# Reading an antibody's grip on a ketosteroid isomerase-like protein, one substitution at a time

The target is a ketosteroid isomerase-like protein from Propionibacteriales, and the binder is an antibody Fv with a heavy chain (HC) and a light chain (LC).

Target sequence: MTSTPDLHTAAQAFVAEAERMTNQRDVDGIRDVFAEDGHQVAVLDGILIESRGIDEIHSAWRTMCAFMERRAMFVEKSLVAADRTTIVNEWTGTVAGRRSARGIEVWRRGEDGRVVDQRLYGFLDPRPESSPVAGLRMLASHPLTALALARARRNP

Starting binder, HC and LC: VH: EVQLQQPGPVLVKPGASVRMSCKASGYKYTGYPMNWVKQSHGKSLEWIGIIRLSRSILKYNQKFKGKATLTVDTSSSTAYMELNSLTSEDSAVYYCTRFRRAFIPFFTKDYWGQGTSVTVSS VL: DVVLTQTPLSLPVNIGDQASISCKSTKSLEDKKGVLMLDWYLQKPGQSPQLLIYLAQIRASGVPDRFSGSGSGTDFTLKISRVEAEDLGVYYCFQDYDGGTFGSGTKLEIK

In silico complex, binder last:
Amino acid sequence: MTSTPDLHTAAQAFVAEAERMTNQRDVDGIRDVFAEDGHQVAVLDGILIESRGIDEIHSAWRTMCAFMERRAMFVEKSLVAADRTTIVNEWTGTVAGRRSARGIEVWRRGEDGRVVDQRLYGFLDPRPESSPVAGLRMLASHPLTALALARARRNP
Amino acid sequence: EVQLQQPGPVLVKPGASVRMSCKASGYKYTGYPMNWVKQSHGKSLEWIGIIRLSRSILKYNQKFKGKATLTVDTSSSTAYMELNSLTSEDSAVYYCTRFRRAFIPFFTKDYWGQGTSVTVSS
Amino acid sequence: DVVLTQTPLSLPVNIGDQASISCKSTKSLEDKKGVLMLDWYLQKPGQSPQLLIYLAQIRASGVPDRFSGSGSGTDFTLKISRVEAEDLGVYYCFQDYDGGTFGSGTKLEIK
């Protein structure tokens, strides 16, 4: 029987551990987080990466830890919400000393408390920004969406 | 279900060494950290050290450096502890255990072996 | 090195009494996100220790709601609202935030 304050406390502990593992490049620690048949989907800068089962997850995590070390990437994770099966955190990060990365993670756990499904949505490129330059990039890559947004702004 | 199996009681002579096992089952991957704990009769529990079965972590309580040696055999999911130069002060029950971890929130529980009783007598 | 000091060392009770056990740490067990890193164990006669409370306040699976934990920084309390015969044994606080350390133990026993 876990109360709402207990859920929040446990979720905070989970997010703290996830932050530590990321910043310390704890490659093998990921095997303690996920269930044997766990599933991870990451969408990073629009690139989809999917891992099924603990061996693929561990391999993908090893690669990500190597990338983060090479790029001097460090994160800060913050709990957004949790219930009995789900933890949601957001994160921000520095890449090569510049505060440019951000995202969210949704973790779903199974019966034994291990994660059975995790979704990561993030940007490692320093470009999620509010600026006219971002609007021009959107127009170049998604002109119909950009036009629809411009029309909506003109007459809401 | 996770189970930690330890051998039964052992009787050893002063000055000898003893090596005890802790076999993990019900968990298919051997990267799981293993802790060792001493309990002398009528005394509190003392943490000896921790070893990850992948050997990425190995740390000892300073009191037990030189006395205890922790090793692992990842192929058999078995952790080992060796105690050397045994004296009567080493007579105790020795547990292997997995403490709960923050990374497994909510309904996580610890797991303990049943303990190995070591008696050092002449 | 973190030292955990439990009081009392022996707590005689009658069945149905409330019981309260204190654990004090020489170092704060609060991490940077405000999480209190202290656990409570019960060792019943002839058994291995078993987790009772974790993160200062959360009952482990299968632990009755008569057990509760509280604390801050360095001071922690375990309470039993109505002691039952199955609650008898030795209670230990434990931290592994900075190396593993057990408290001295509190024996809960019948008067």

Residues are counted sequentially along each chain, not by an antibody numbering scheme. The structures and the outcomes below are all computed, so experiments might show something different.

The binder sat mainly on the target's first helix, roughly Asp6 to Met21, and reached a second helical stretch around Asp28 to Val33 and strand residues such as Arg109 and Arg114. The surface was mixed. Small and greasy residues (Ala10, Ala13, Phe14, Ala16) lay beside acids (Glu17, Glu19, Asp32) and a few arginines. LC loops covered the start of the helix, while the HC's CDR-H3 lay across its middle and the neighboring strands. Each mutant below is compared with its parent, the best design at that point.

## HC p.Tyr29Trp with HC p.Arg52Tyr

Two changes were made to the binder, p.Tyr29Trp in CDR-H1 and p.Arg52Tyr in CDR-H2. The predicted outcome for binding was a steep decline, and the parent was kept. HC Tyr29 had made no steady contact with the target, whereas HC Arg52 had formed a salt bridge with target Asp32. In the mutant, neither new side chain could be placed reliably. Tyrosine has no positive charge to offer Asp32, which may have contributed, but the pair was tested together and the blame cannot be divided.

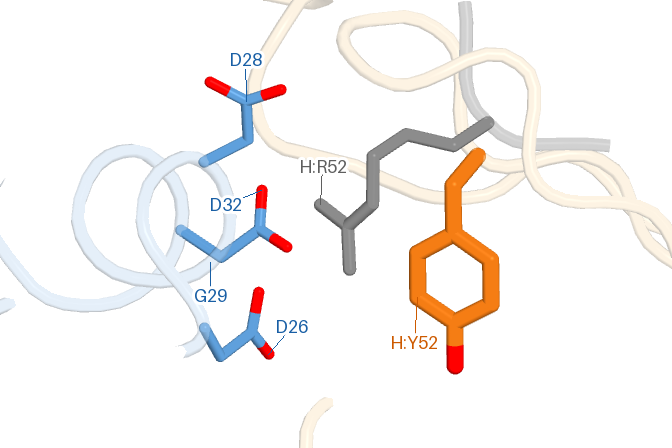
HC p.Arg52Tyr near target Asp26, Asp28, Gly29 and Asp32, with the old side chain gray, the new one orange and the target's residues blue. In every panel, a dashed line is a polar contact in that particular model; the text counts only contacts that most of the models share.

## LC p.Gln57Ser

The substitution p.Gln57Ser, in CDR-L2, was predicted to leave the binder about equally good, so the parent stayed in place. LC Gln57 had hydrogen-bonded to target Thr9. The shorter Ser57 lost that bond and came only marginally close to Asp6. The likely inference is that this single polar contact, at the start of the helix, contributed little.

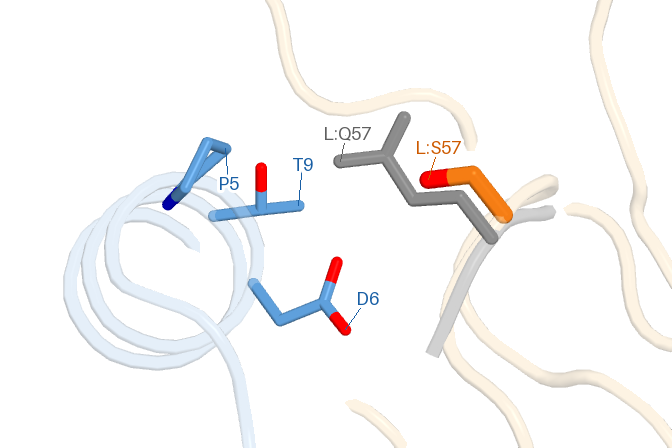
LC p.Gln57Ser beside target Pro5, Asp6 and Thr9.

## LC p.Lys33Leu

Following p.Lys33Leu, in CDR-L1, the target was predicted to be bound far worse than by the parent, which was retained. LC Lys33 had done several jobs at once: a salt bridge with target Glu19, a hydrogen bond to the backbone of Lys77, and contact with Ala16. The model found no dependable position for Leu33. Leucine can still touch a greasy neighbor, but it can neither pair with an acid nor hydrogen-bond through its side chain, which probably explains the loss.

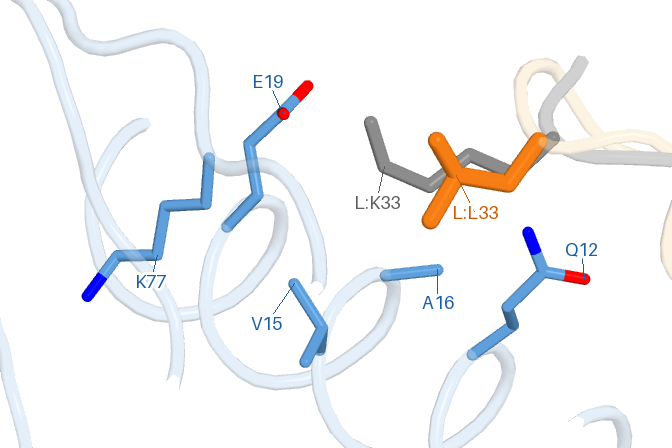
LC p.Lys33Leu among target Gln12, Val15, Ala16, Glu19 and Lys77.

## LC p.Ile58Arg

Making p.Ile58Arg in CDR-L2 was predicted to send binding sharply down, and the mutant was dropped. LC Ile58 had nestled against target Asp6, Thr9 and Ala10. Asp6 might seem to invite a positive charge, yet the interface was no longer modelled with confidence. A plausible reading is that the spot relied on a greasy side chain more than on charge.

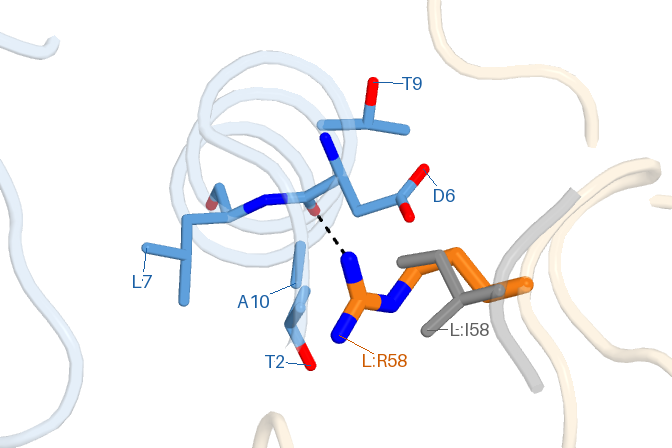
LC p.Ile58Arg near target Thr2, Asp6, Leu7, Thr9 and Ala10.

## LC p.Ile58Lys

The model said that p.Ile58Lys, at the same CDR-L2 position, greatly weakened the interface with the target. The parent, still carrying Ile58, went forward. The contacts at stake were again those with target Asp6, Thr9 and Ala10, and again the new side chain had no trustworthy placement. Lysine is slimmer than arginine but just as charged, so the result fits the idea that a charged group was poorly suited here.

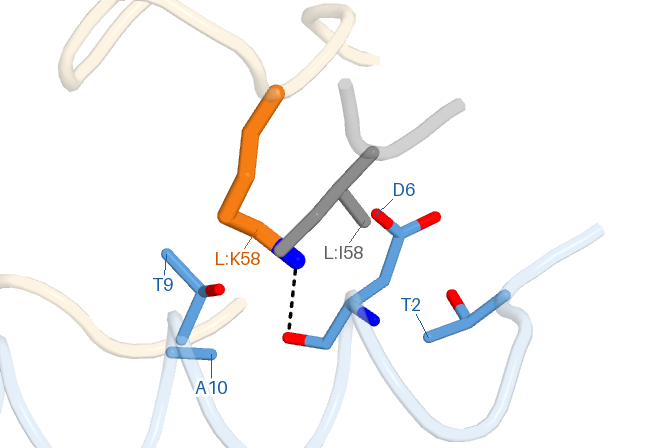
LC p.Ile58Lys near target Thr2, Asp6, Thr9 and Ala10.

## HC p.Tyr27Met with HC p.Phe106Met

Two changes were made together, p.Tyr27Met in CDR-H1 and p.Phe106Met in CDR-H3. The predicted outcome for binding was essentially no change, and the parent was kept. Position 27 had no steady target contact before or after. HC Phe106 had rested on target Leu7, Ala10, Ile87 and Arg109; Met106 kept Leu7 and Ala10, gave up the other two and picked up Thr2. Methionine is also hydrophobic, which may be why the swap was tolerated, though the paired test cannot rule out two small effects canceling.

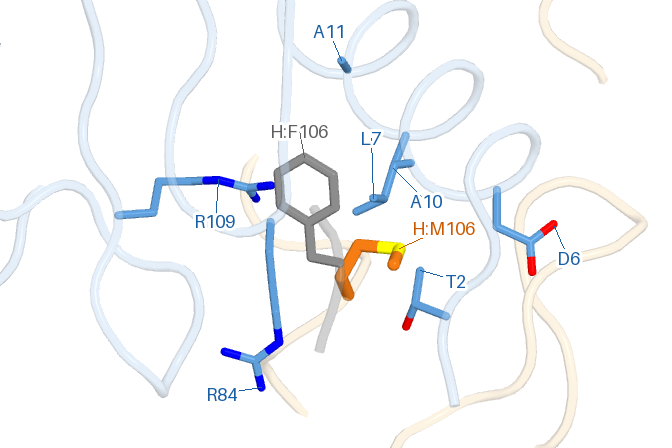
HC p.Phe106Met among target Thr2, Asp6, Leu7, Ala10, Ala11, Arg84 and Arg109.

## LC p.Ile58Ser

The substitution p.Ile58Ser was predicted to leave a much weaker binder, so Ile58 remained in the parent. Serine brings no charge, but it is small and polar, and the model could not settle how the mutant would sit against target Asp6, Thr9 and Ala10. Arginine, lysine and serine share one feature: each replaces isoleucine's greasy surface with something more polar. That loss is the simplest inference covering all three.

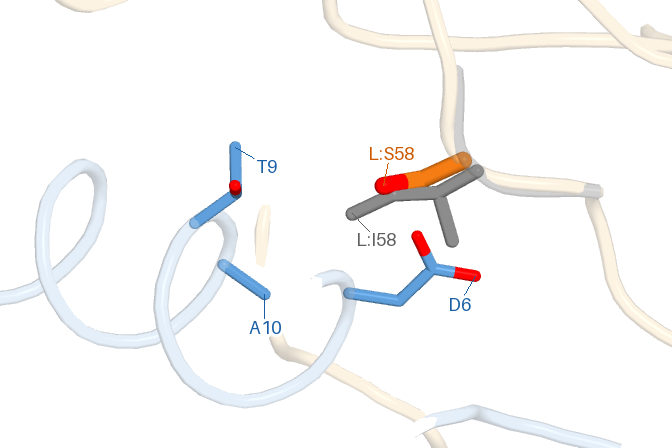
LC p.Ile58Ser beside target Asp6, Thr9 and Ala10.

## HC p.Ala102Arg

Following p.Ala102Arg, in CDR-H3, the target was predicted to be bound better than by the parent, and this mutant became the new parent. HC Ala102 had only touched target Glu17. Arg102 kept that contact and added a salt bridge with the same residue, despite lying close to the like-charged Arg20. The attraction to Glu17 probably outweighed that repulsion.

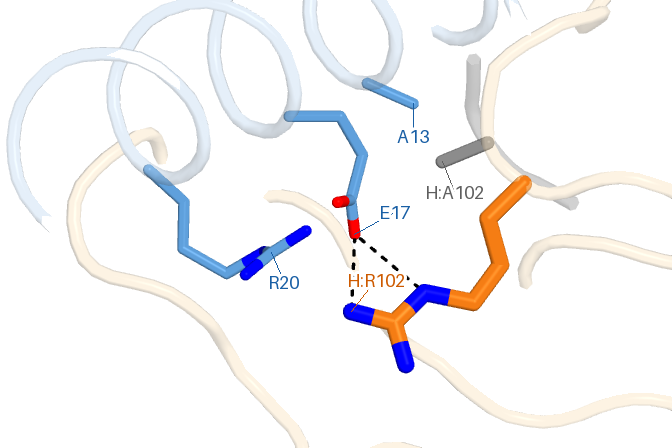
HC p.Ala102Arg near target Ala13, Glu17 and Arg20.

## HC p.Phe103Tyr

With p.Phe103Tyr in CDR-H3, binding was predicted to go down, a plain loss rather than a collapse, and the Arg102 parent was retained. HC Phe103 had lain against target Glu17, Met21 and Val33, but Tyr103 held on only to Glu17. Elsewhere, HC Arg101 gained a salt bridge with Asp32, which evidently did not compensate. Tyrosine's added hydroxyl probably suited the greasy surroundings of Met21 and Val33 less well.

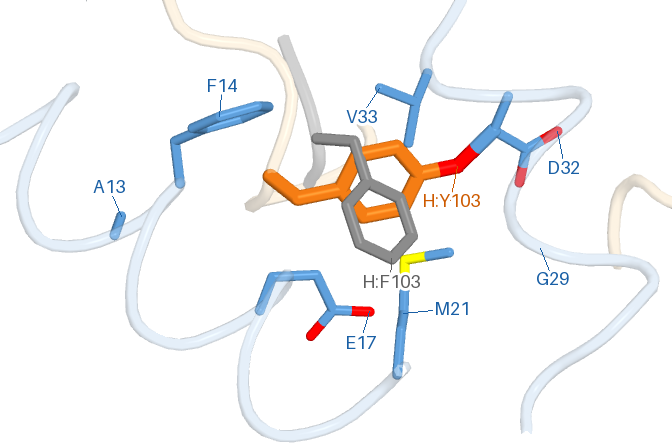
HC p.Phe103Tyr among target Ala13, Phe14, Glu17, Met21, Gly29, Asp32 and Val33.

## LC p.Val35Trp

The model said that p.Val35Trp, in CDR-L1, severely weakened the interface with the target, and the parent was unchanged. LC Val35 had been a compact hydrophobic contact for target Gln12 and Ala13. Trp35 is also largely hydrophobic, yet no credible arrangement emerged for it. Size is the likelier problem: the indole is far bulkier than valine's side chain.

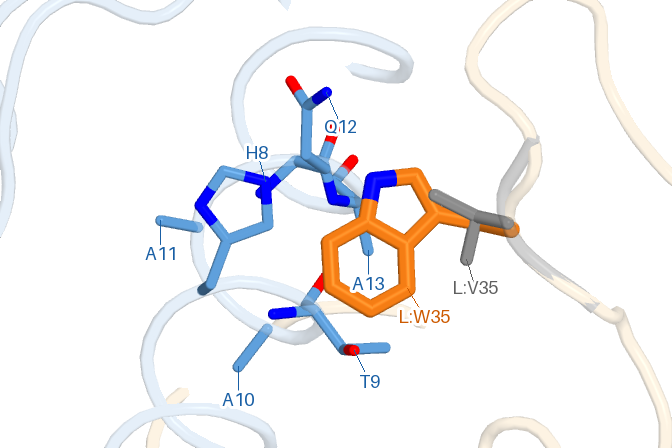
LC p.Val35Trp near target His8, Thr9, Ala10, Ala11, Gln12 and Ala13.

## HC p.Phe107Tyr

One change was made to the binder, p.Phe107Tyr in CDR-H3. The predicted outcome for binding was no appreciable change, so the parent kept Phe107. Both side chains lay against target Arg84, and Tyr107 added a hydrogen bond to it. LC Gln57 also gained a hydrogen bond to Asp6, while HC Pro105 lost its contact with Arg109. The contacts do not show why the extra bonds brought no predicted benefit.

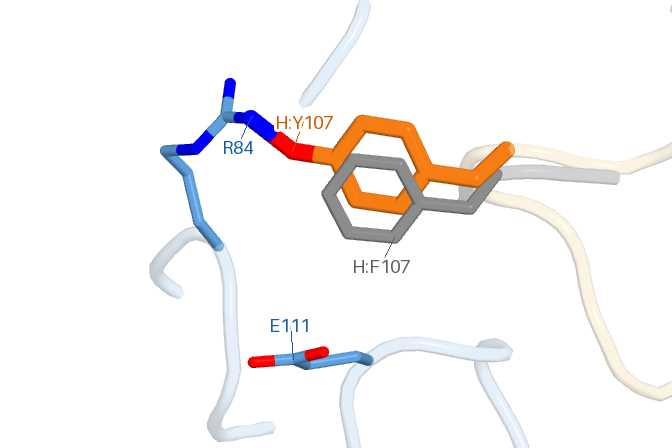
HC p.Phe107Tyr beside target Arg84 and Glu111.

## HC p.Ile104Gln with HC p.Phe107Tyr

Together, p.Ile104Gln and p.Phe107Tyr, both in CDR-H3, were predicted to leave a stronger binder, and the double mutant became the new parent. HC Ile104 had touched target Gly113 and Arg114; Gln104 kept only Gly113. Tyr107 moved away from Arg84 and merely grazed Glu111, while HC Phe106 gained Ala11. As p.Phe107Tyr alone had made little difference in the same parent, the gain points toward Gln104 or its combination with Tyr107. The contact list does not clearly explain it.

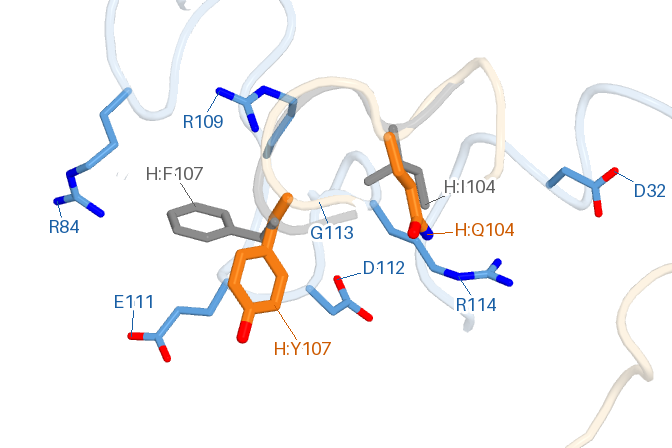
HC p.Ile104Gln and p.Phe107Tyr among target Asp32, Arg84, Arg109, Glu111, Asp112, Gly113 and Arg114.

## HC p.Tyr29Lys

Following p.Tyr29Lys, in CDR-H1, the target was predicted to be bound about as well as by the parent, which was kept. HC Tyr29 had come only fleetingly near target Glu36, and Lys29 made no steady contact. Although lysine could in principle pair with an acid, no such pairing appeared, in keeping with the flat result.

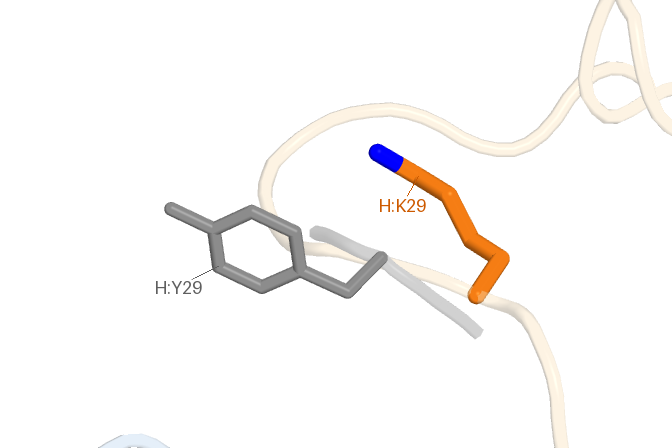
HC p.Tyr29Lys, with no target residue close enough to be drawn.

## LC p.Leu55Pro

Making p.Leu55Pro in CDR-L2 was predicted to drive binding sharply down, and the parent was retained. LC Leu55 had covered target Thr9 and Ala13 on the first helix. Pro55 could not be positioned with any confidence. Proline is smaller than leucine and stiffens the backbone, so either lost coverage or a disturbed loop could be responsible.

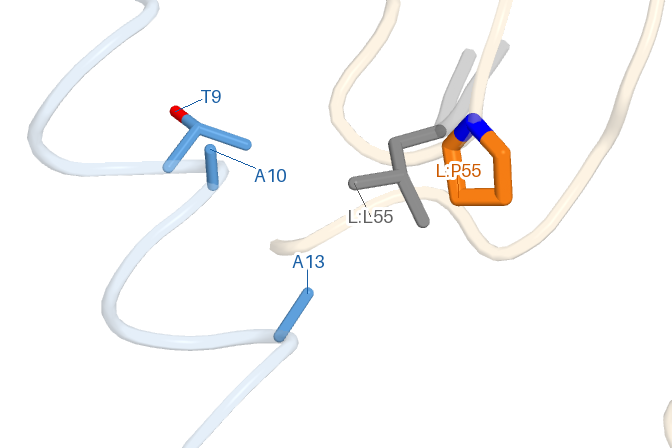
LC p.Leu55Pro near target Thr9, Ala10 and Ala13.

## HC p.Arg101Asn

The model said that p.Arg101Asn, in CDR-H3, strengthened the interface with the target, and the mutant became the new parent. In the previous parent, HC Arg101 had scarcely met target Asp32. Asn101 instead made a hydrogen bond to that residue's backbone. HC Tyr29 gained contact with Arg114, and HC Phe103 exchanged Phe14 and Ala18 for Asp32. A short, neutral amide probably suited this spot better than a long charged side chain that was making little use of its charge.

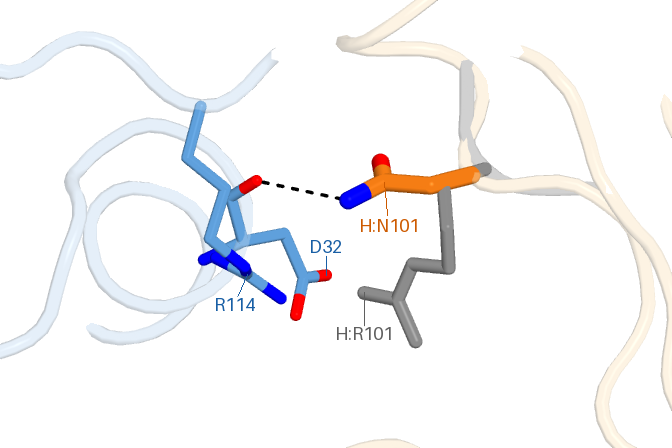
HC p.Arg101Asn beside target Asp32 and Arg114.

## HC p.Lys109Glu

A further change was made to the binder, p.Lys109Glu in CDR-H3. The predicted outcome for binding was virtually no change, and the parent stayed. Neither Lys109 nor Glu109 made a steady contact with the target, so even a full reversal of charge had little nearby to act on.

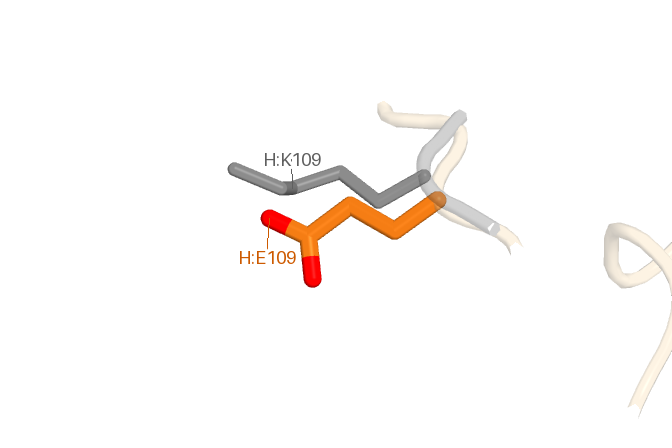
HC p.Lys109Glu, with no target residue close enough to be drawn.

## The final design

The best design overall was the p.Arg101Asn mutant, which also carried HC Arg102, Gln104 and Tyr107. It was predicted to bind far better than the starting binder, through an interface modelled with confidence.

Final binder, HC and LC: VH: EVQLQQPGPVLVKPGASVRMSCKASGYKYTGYPMNWVKQSHGKSLEWIGIIRLSRSILKYNQKFKGKATLTVDTSSSTAYMELNSLTSEDSAVYYCTRFRNRFQPFYTKDYWGQGTSVTVSS VL: DVVLTQTPLSLPVNIGDQASISCKSTKSLEDKKGVLMLDWYLQKPGQSPQLLIYLAQIRASGVPDRFSGSGSGTDFTLKISRVEAEDLGVYYCFQDYDGGTFGSGTKLEIK

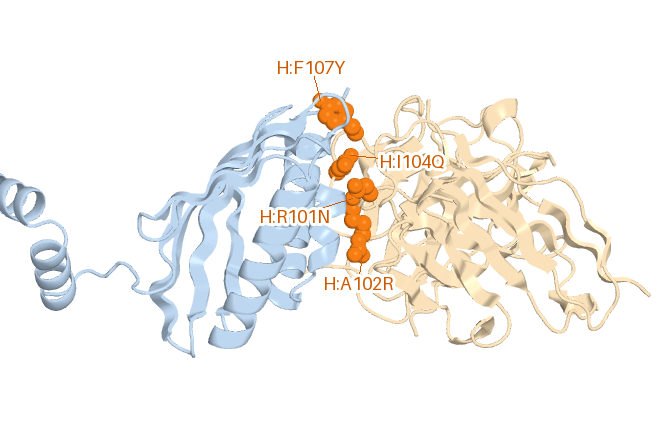
The whole final complex, with the target pale blue, the binder pale orange and the side chains that differ from the start shown as orange spheres.

## What this target wants from a binder

The predictions favor a light chain that covers the start of the first helix with fitted, greasy side chains. LC Ile58 should stay hydrophobic, since arginine, lysine and serine all failed there in the model. LC Leu55 should not become proline, and LC Val35 should not become tryptophan. Beside them, LC Lys33 needs its positive charge and hydrogen-bonding ability for target Glu19 and Lys77; leucine was a poor substitute.

On the heavy chain, the predictions favor arginine at 102, facing target Glu17, and a short neutral asparagine at 101, bonded to the backbone of Asp32. Phenylalanine is preferred over tyrosine at 103, while 106 appears to accept either phenylalanine or methionine. Glutamine at 104 looks favorable alongside Tyr107, though it was never tested alone. Keeping HC Arg52 opposite Asp32 seems prudent, but its only test was tied to a second substitution.

LC Gln57 and HC Lys109 look more forgiving, as does HC Tyr29 toward lysine. The broader lesson is to match the local surface: place positive charge where an acid can pair with it, keep greasy contacts greasy, and avoid bulk or stiffness where a compact side chain already fits.